# Tuning a nanobody against an FMN reductase

The target is an NAD(P)H-dependent FMN reductase from Sphingomonadaceae.

Target sequence: MATTIGIIAGSAREGSLNVRLAELIAERLAQGGKAVWQASHADLDLPIFHGDLERTVFPAAALALKQRIAACDALVLVSPEYNSSVAPLLKNALDWASRSTGDEMALAVSAFRGKPVLLASATPGPGAGIRVLGHLRQIVQALQMLALPIELRVGNALAVFGGDVPDALTGQIALACDSLVDLAERLRP

Starting nanobody, numbered sequentially along the chain: QVQLVESGGGLVQAGGSLRLSCAASRRTSSIYYMAWFRQAPGKEREFVAKIRWRDGSTTYGDSVKGRFTISRDKGKNTVYLQMDSLKPEDTAVYYCAAIVADVTGGFKEYSMYWGQGTQVTVSS

All structures and outcomes here are computed predictions, with no experimental measurements behind them.

## 1. G106P/K108R/Y110W

G106P/K108R/Y110W, all in CDR3, is predicted to be helpful and becomes the parent sequence. Arg108 adds a salt bridge to target Glu23, while Trp110 extends the tyrosine's packing to Glu23 and Glu27 on that helix. Both keep their backbone hydrogen bonds to the target strand at Val36 and Gln38, although Pro106 loses glycine's bond to target Ser40. No single mutation can take the credit.

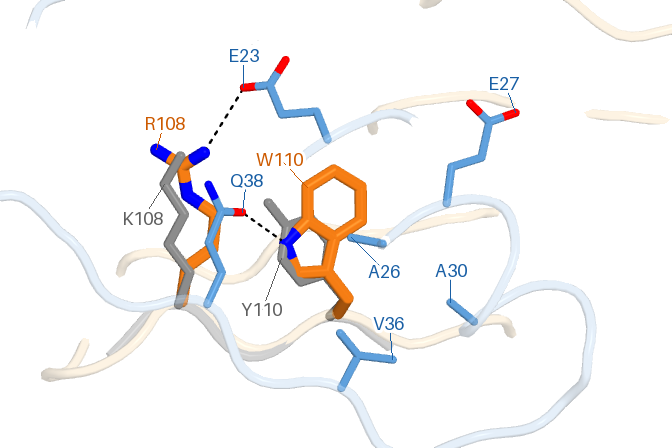
Y110W and K108R beside target Glu23, Glu27 and Gln38, with old side chains gray, new ones orange and target residues blue. These views use one predicted model apiece and draw its polar contacts as dashes; a bond that most other predictions lack is treated as absent in the text.

## 2. F107K

F107K is predicted to be very harmful. The parent's Phe107 nestles among target Trp37, Ala39, Asp43, Ala64, Leu65 and Arg68, whereas the mutant cannot be placed reliably. A charged lysine probably suits this largely hydrophobic patch poorly.

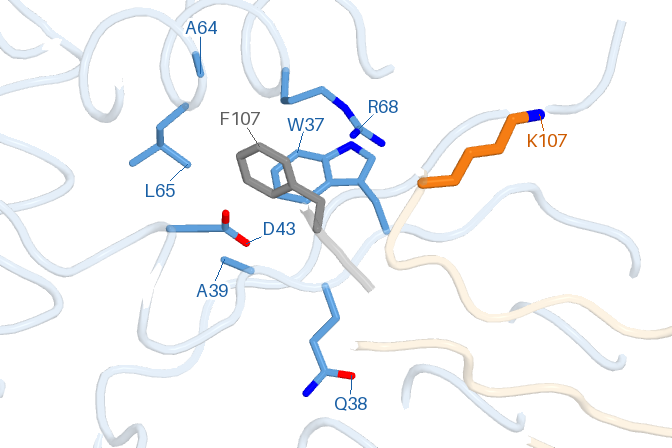
F107K overlaid on the parent pose, near target Trp37, Leu65 and Arg68.

## 3. T58H/R108Y

The prediction for T58H/R108Y is strongly harmful, and no convincing complex emerges. Tyrosine cannot reproduce Arg108's salt bridge to target Glu23. That seems the likelier cause, since CDR2's Thr58 only grazes target Asp164, but the two are not separated.

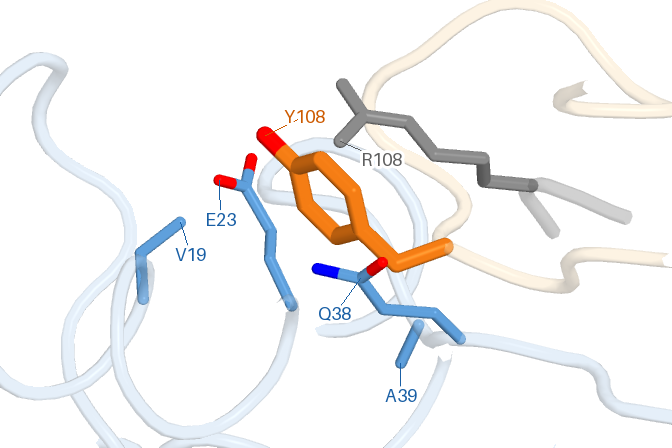
R108Y overlaid on the parent pose, near target Glu23 and Gln38.

## 4. Y32R/F107L/S111Y

Y32R/F107L/S111Y is predicted to do severe harm. It removes the Phe107 ring and CDR1's Tyr32, which contacts target Arg20, Glu23 and Glu27; binder Ser111 has no stable partner. Without a dependable pose, the blame cannot be divided.

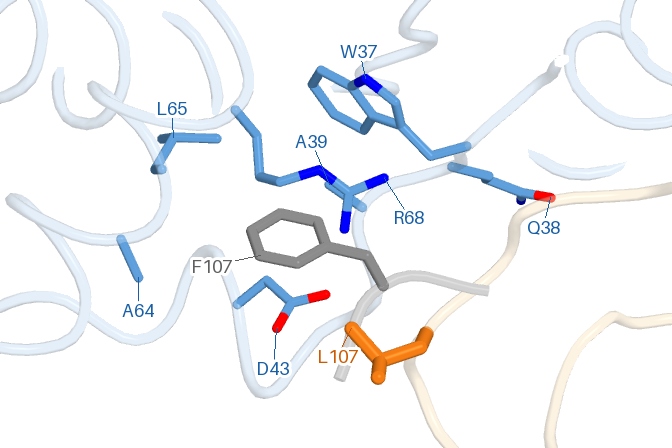
F107L overlaid on the parent pose, near target Trp37, Ala39 and Leu65.

## 5. I99Y

I99Y, in CDR3, is predicted to be harmful. Isoleucine rests against target Gln31, while tyrosine meets target Glu27 and Ala30 and hydrogen-bonds to the Glu27 backbone. Despite new polar contacts elsewhere, binder Tyr32 loses its hold, suggesting that the ring unsettles its surroundings.

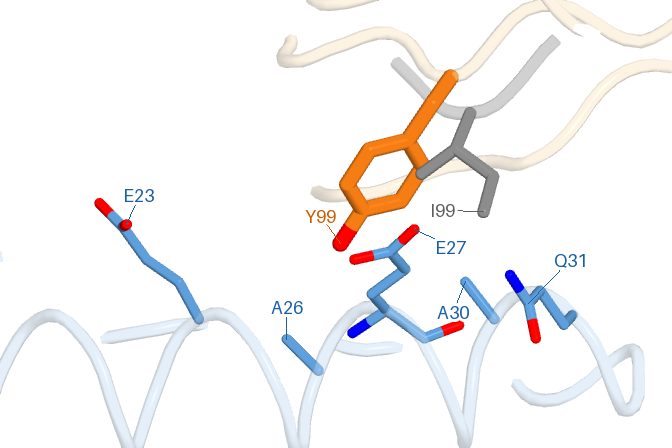
I99Y beside target Glu27, Ala30 and Gln31.

## 6. F107H/R108M

Together, F107H/R108M are predicted to be very harmful. The nanobody adopts a different pose, with His107 against target Tyr82 and Asn83 and Met108 hardly engaged. Losing both a hydrophobic ring and a salt bridge plausibly undermines the original site.

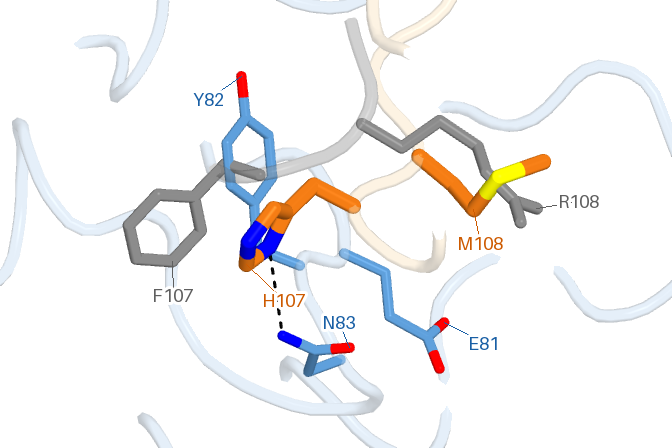
F107H/R108M near target Glu81, Tyr82 and Asn83, with the parent overlaid on the mutant's pose.

## 7. I99L

I99L is predicted to be helpful and joins the parent sequence. Packing shifts from target Gln31 to Glu27, and binder Tyr32 and Tyr33 gain hydrogen bonds to target Glu23 and Glu27, respectively, though other packing on Glu27 is lost. Leucine has the same size but branches farther from the backbone, which may fit this helix better.

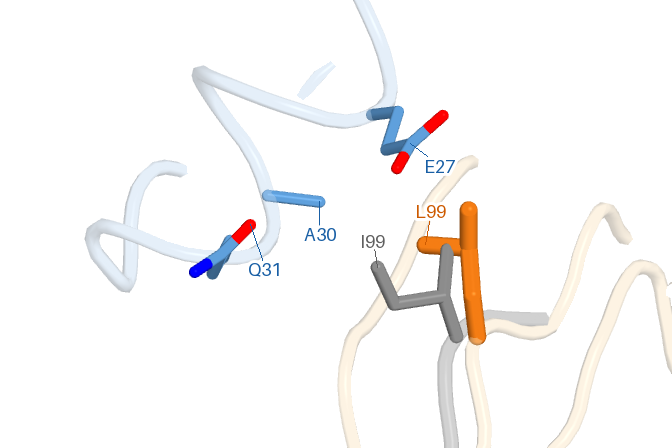
I99L beside target Glu27, Ala30 and Gln31.

## 8. W110Y

The reversion W110Y is predicted to be very harmful. Tyrosine keeps the hydrogen bonds to target Val36 and Gln38 but loses contact with Glu23, and binder Tyr33's bond to target Glu27 disappears. Tryptophan's broader ring probably bridges the strand and helix better.

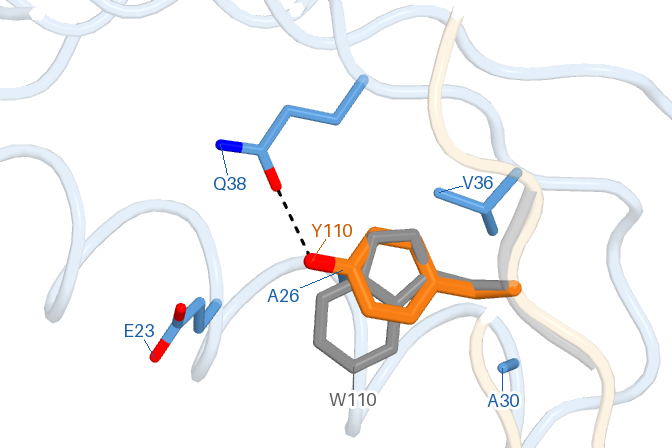
W110Y beside target Glu23, Ala26, Val36 and Gln38.

## 9. Y33N/D102T

Y33N/D102T comes out as helpful in the prediction, and both mutations are carried forward. The smaller Asn33 keeps the hydrogen bond to target Glu27 without the ring's packing, while binder position 102 makes no lasting contact before or after. Elsewhere, Pro106 gains a backbone bond to target Ser40 and settles against Asp43 and Leu44. Either mutation could be responsible.

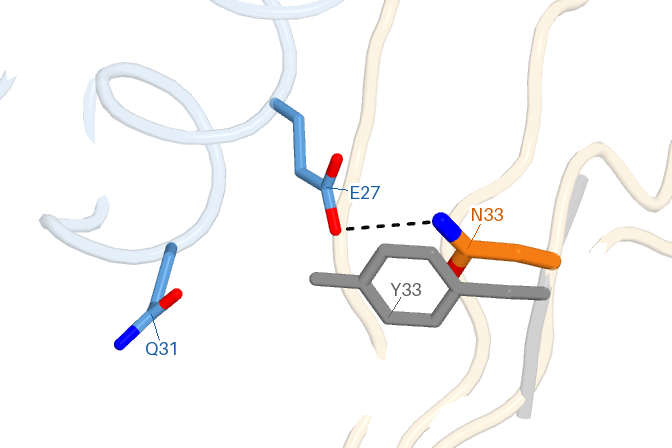
Y33N beside target Glu27 and Gln31.

## 10. P106L

P106L is predicted to be harmless but no improvement, so proline stays. Leucine gives up the backbone bond to target Ser40, still touches Asp43 and Leu44, and reaches Ala61. The extra packing may offset the lost bond.

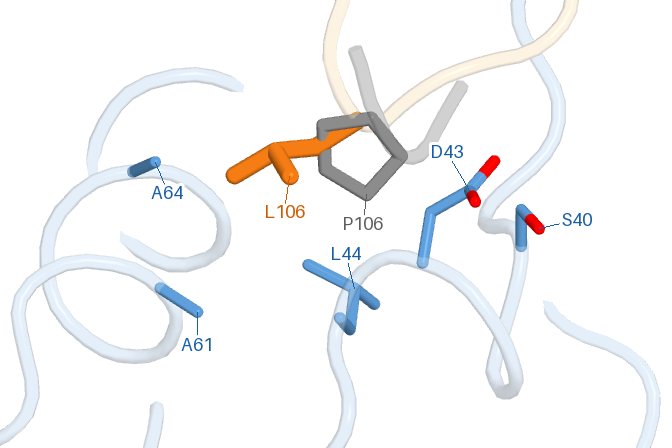
P106L beside target Ser40, Asp43, Leu44 and Ala61.

## 11. F107L/E109Q

Considerable harm is predicted for F107L/E109Q. Leu107 retains target Trp37 and Arg68 but no longer reaches Ala39, Ala64 or Leu65, and neutral Gln109 forfeits the salt bridge to target Arg68. Thinner packing and lost charge pairing may both contribute.

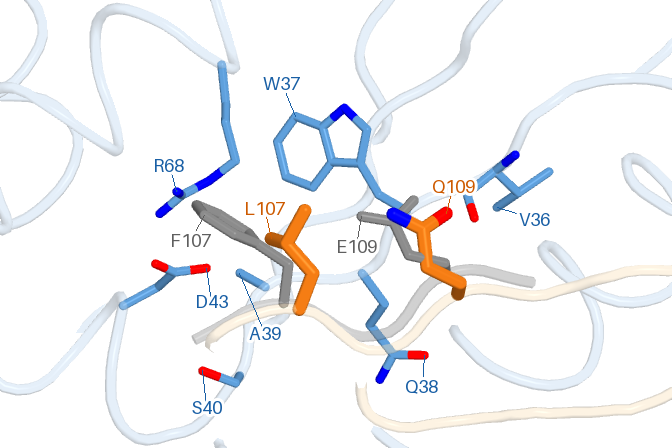
F107L/E109Q beside target Trp37, Ala39 and Arg68.

## 12. T58Q

T58Q is predicted to be harmless, leaving the parent sequence unchanged. Both threonine and glutamine merely brush target Asp164, so there is probably little to gain or lose.

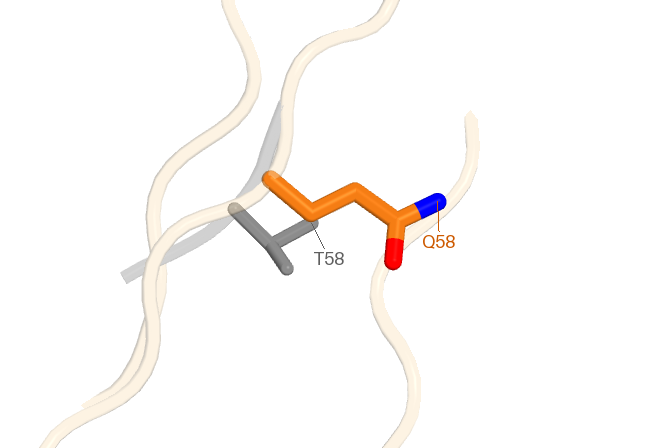
T58Q, with no target residue close enough to draw.

## 13. E109P/W110H

E109P/W110H is predicted to be highly harmful, with no trustworthy pose. The mutant lacks both the charge that pairs with target Arg68 and the large ring against target Glu23, Ala26 and Val36. Proline might also distort the stretch of CDR3 that pairs with the target strand.

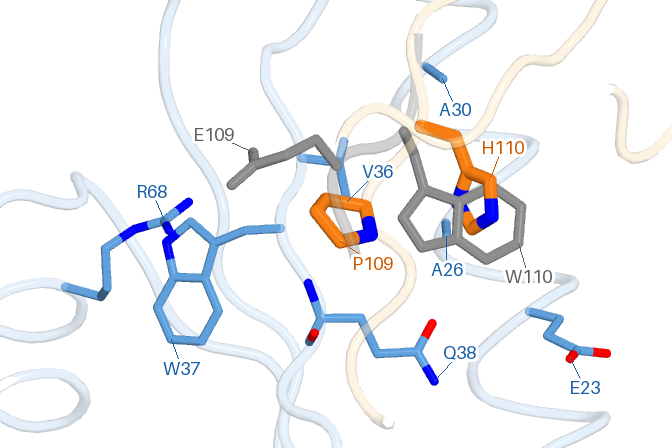
E109P/W110H overlaid on the parent pose, near target Glu23, Val36 and Arg68.

## 14. P106L/M112R

P106L/M112R is predicted to be harmful. Leu106 keeps proline's contacts here and is harmless alone, which points to M112R. Methionine lies against target Ala30 and Gln31; arginine gains a bond to the Gln31 backbone but leaves Ala30, and binder Tyr32 loses its bond to target Glu23. A nonpolar side chain seems better suited here.

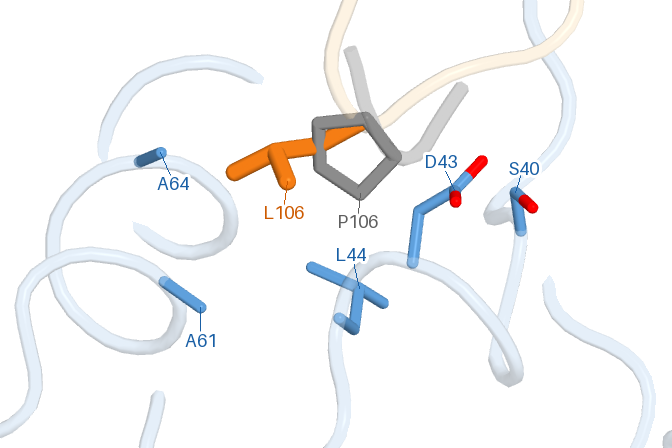
P106L beside target Ser40, Asp43, Leu44 and Ala61.

## 15. T58H/E109L/W110I

For T58H/E109L/W110I, the predicted effect is harmful. His58 stays peripheral, Leu109 loses the salt bridge to target Arg68, and Ile110 loses target Glu23 and the hydrogen bond to Gln38. Binder Pro106 also drops its bond to target Ser40. The contacts do not explain why this costs less than W110Y alone.

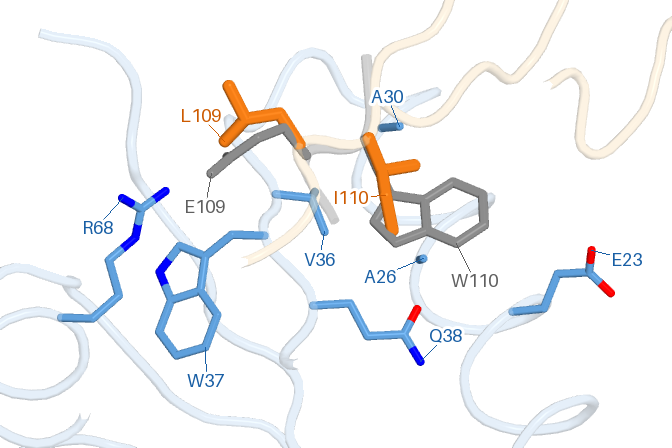
W110I and E109L beside target Glu23, Val36, Gln38 and Arg68.

## 16. K50L/R54K/W110R

K50L/R54K/W110R is predicted to be very harmful, leaving the binding position uncertain. CDR2's Lys50 salt bridge to target Glu27 goes, along with the Trp110 ring. Either loss seems more important than the conservative swap at binder Arg54, which only skims target Glu14.

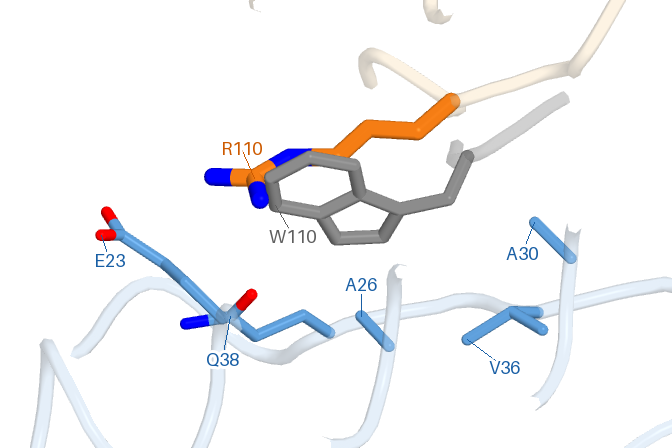
W110R overlaid on the parent pose, near target Glu23, Ala26 and Val36.

## 17. Y32K/L99K/P106L

Severe harm is predicted for Y32K/L99K/P106L, which yields no reliable complex. Since P106L alone is harmless, suspicion falls on the lysines. They replace residues packed against target Glu23 and Glu27, suggesting that opposite charge cannot substitute for fit.

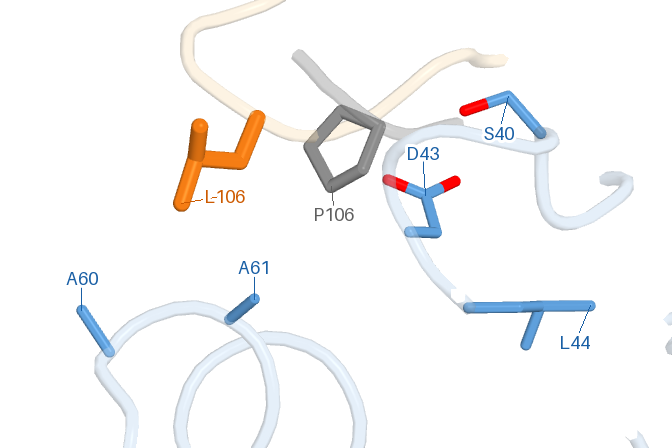
P106L near target Ser40, Asp43 and Leu44.

## 18. L99Y

L99Y is predicted to be very harmful. Tyrosine keeps leucine's packing against target Glu27 and adds a hydrogen bond to Gln31, while binder Lys65 gains a salt bridge to target Asp167. These gains leave the result unexplained, but it echoes I99Y: more contacts need not mean a better design.

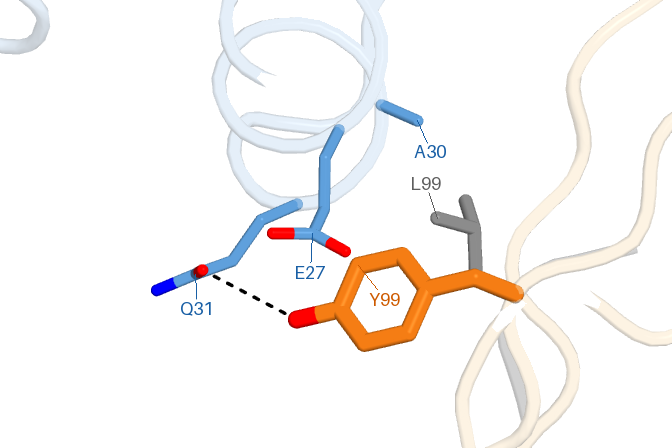
L99Y beside target Glu27, Ala30 and Gln31.

## The resulting design

The best design carries Y33N/I99L/D102T/G106P/K108R/Y110W. It is predicted to be far better than the start, with a confidently modelled interface.

Final sequence: QVQLVESGGGLVQAGGSLRLSCAASRRTSSIYNMAWFRQAPGKEREFVAKIRWRDGSTTYGDSVKGRFTISRDKGKNTVYLQMDSLKPEDTAVYYCAALVATVTGPFREWSMYWGQGTQVTVSS

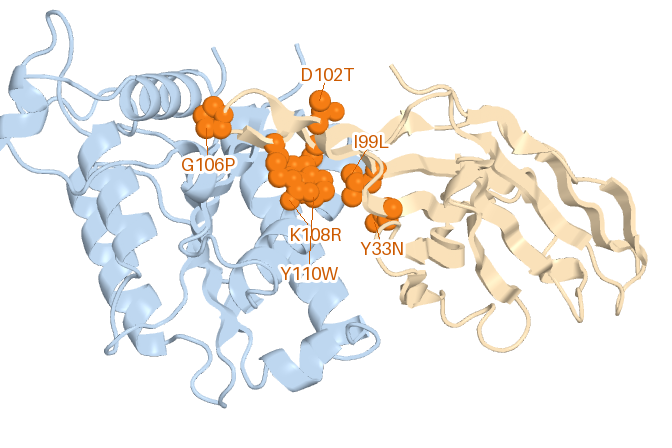
The final complex, with the target pale blue, the binder pale orange and mutated side chains as orange spheres.

## What this target wants

The predictions favor a CDR3 whose backbone pairs with target Val36, Gln38 and Ser40. Along it, they favor phenylalanine at 107 for the hydrophobic patch around target Trp37 and Leu65, and tryptophan at 110 between strand and helix. Single mutations support both choices. Binder Arg108 and Glu109 supply matching charges for target Glu23 and Arg68, though they change only in combination with other positions.

Along the target helix from Glu23 to Gln31, the favored binder offers leucine at 99, methionine at 112, hydrogen bonds from Tyr32 and Asn33, and salt bridges from Lys50 and Arg52. There is some freedom at binder position 106, which accepts proline or leucine, and at 58, which accepts threonine or glutamine.

The predictions argue against replacing either CDR3 aromatic anchor, putting tyrosine at 99, removing salt bridges, or trading well-packed side chains for positive charges simply because the target helix is acidic.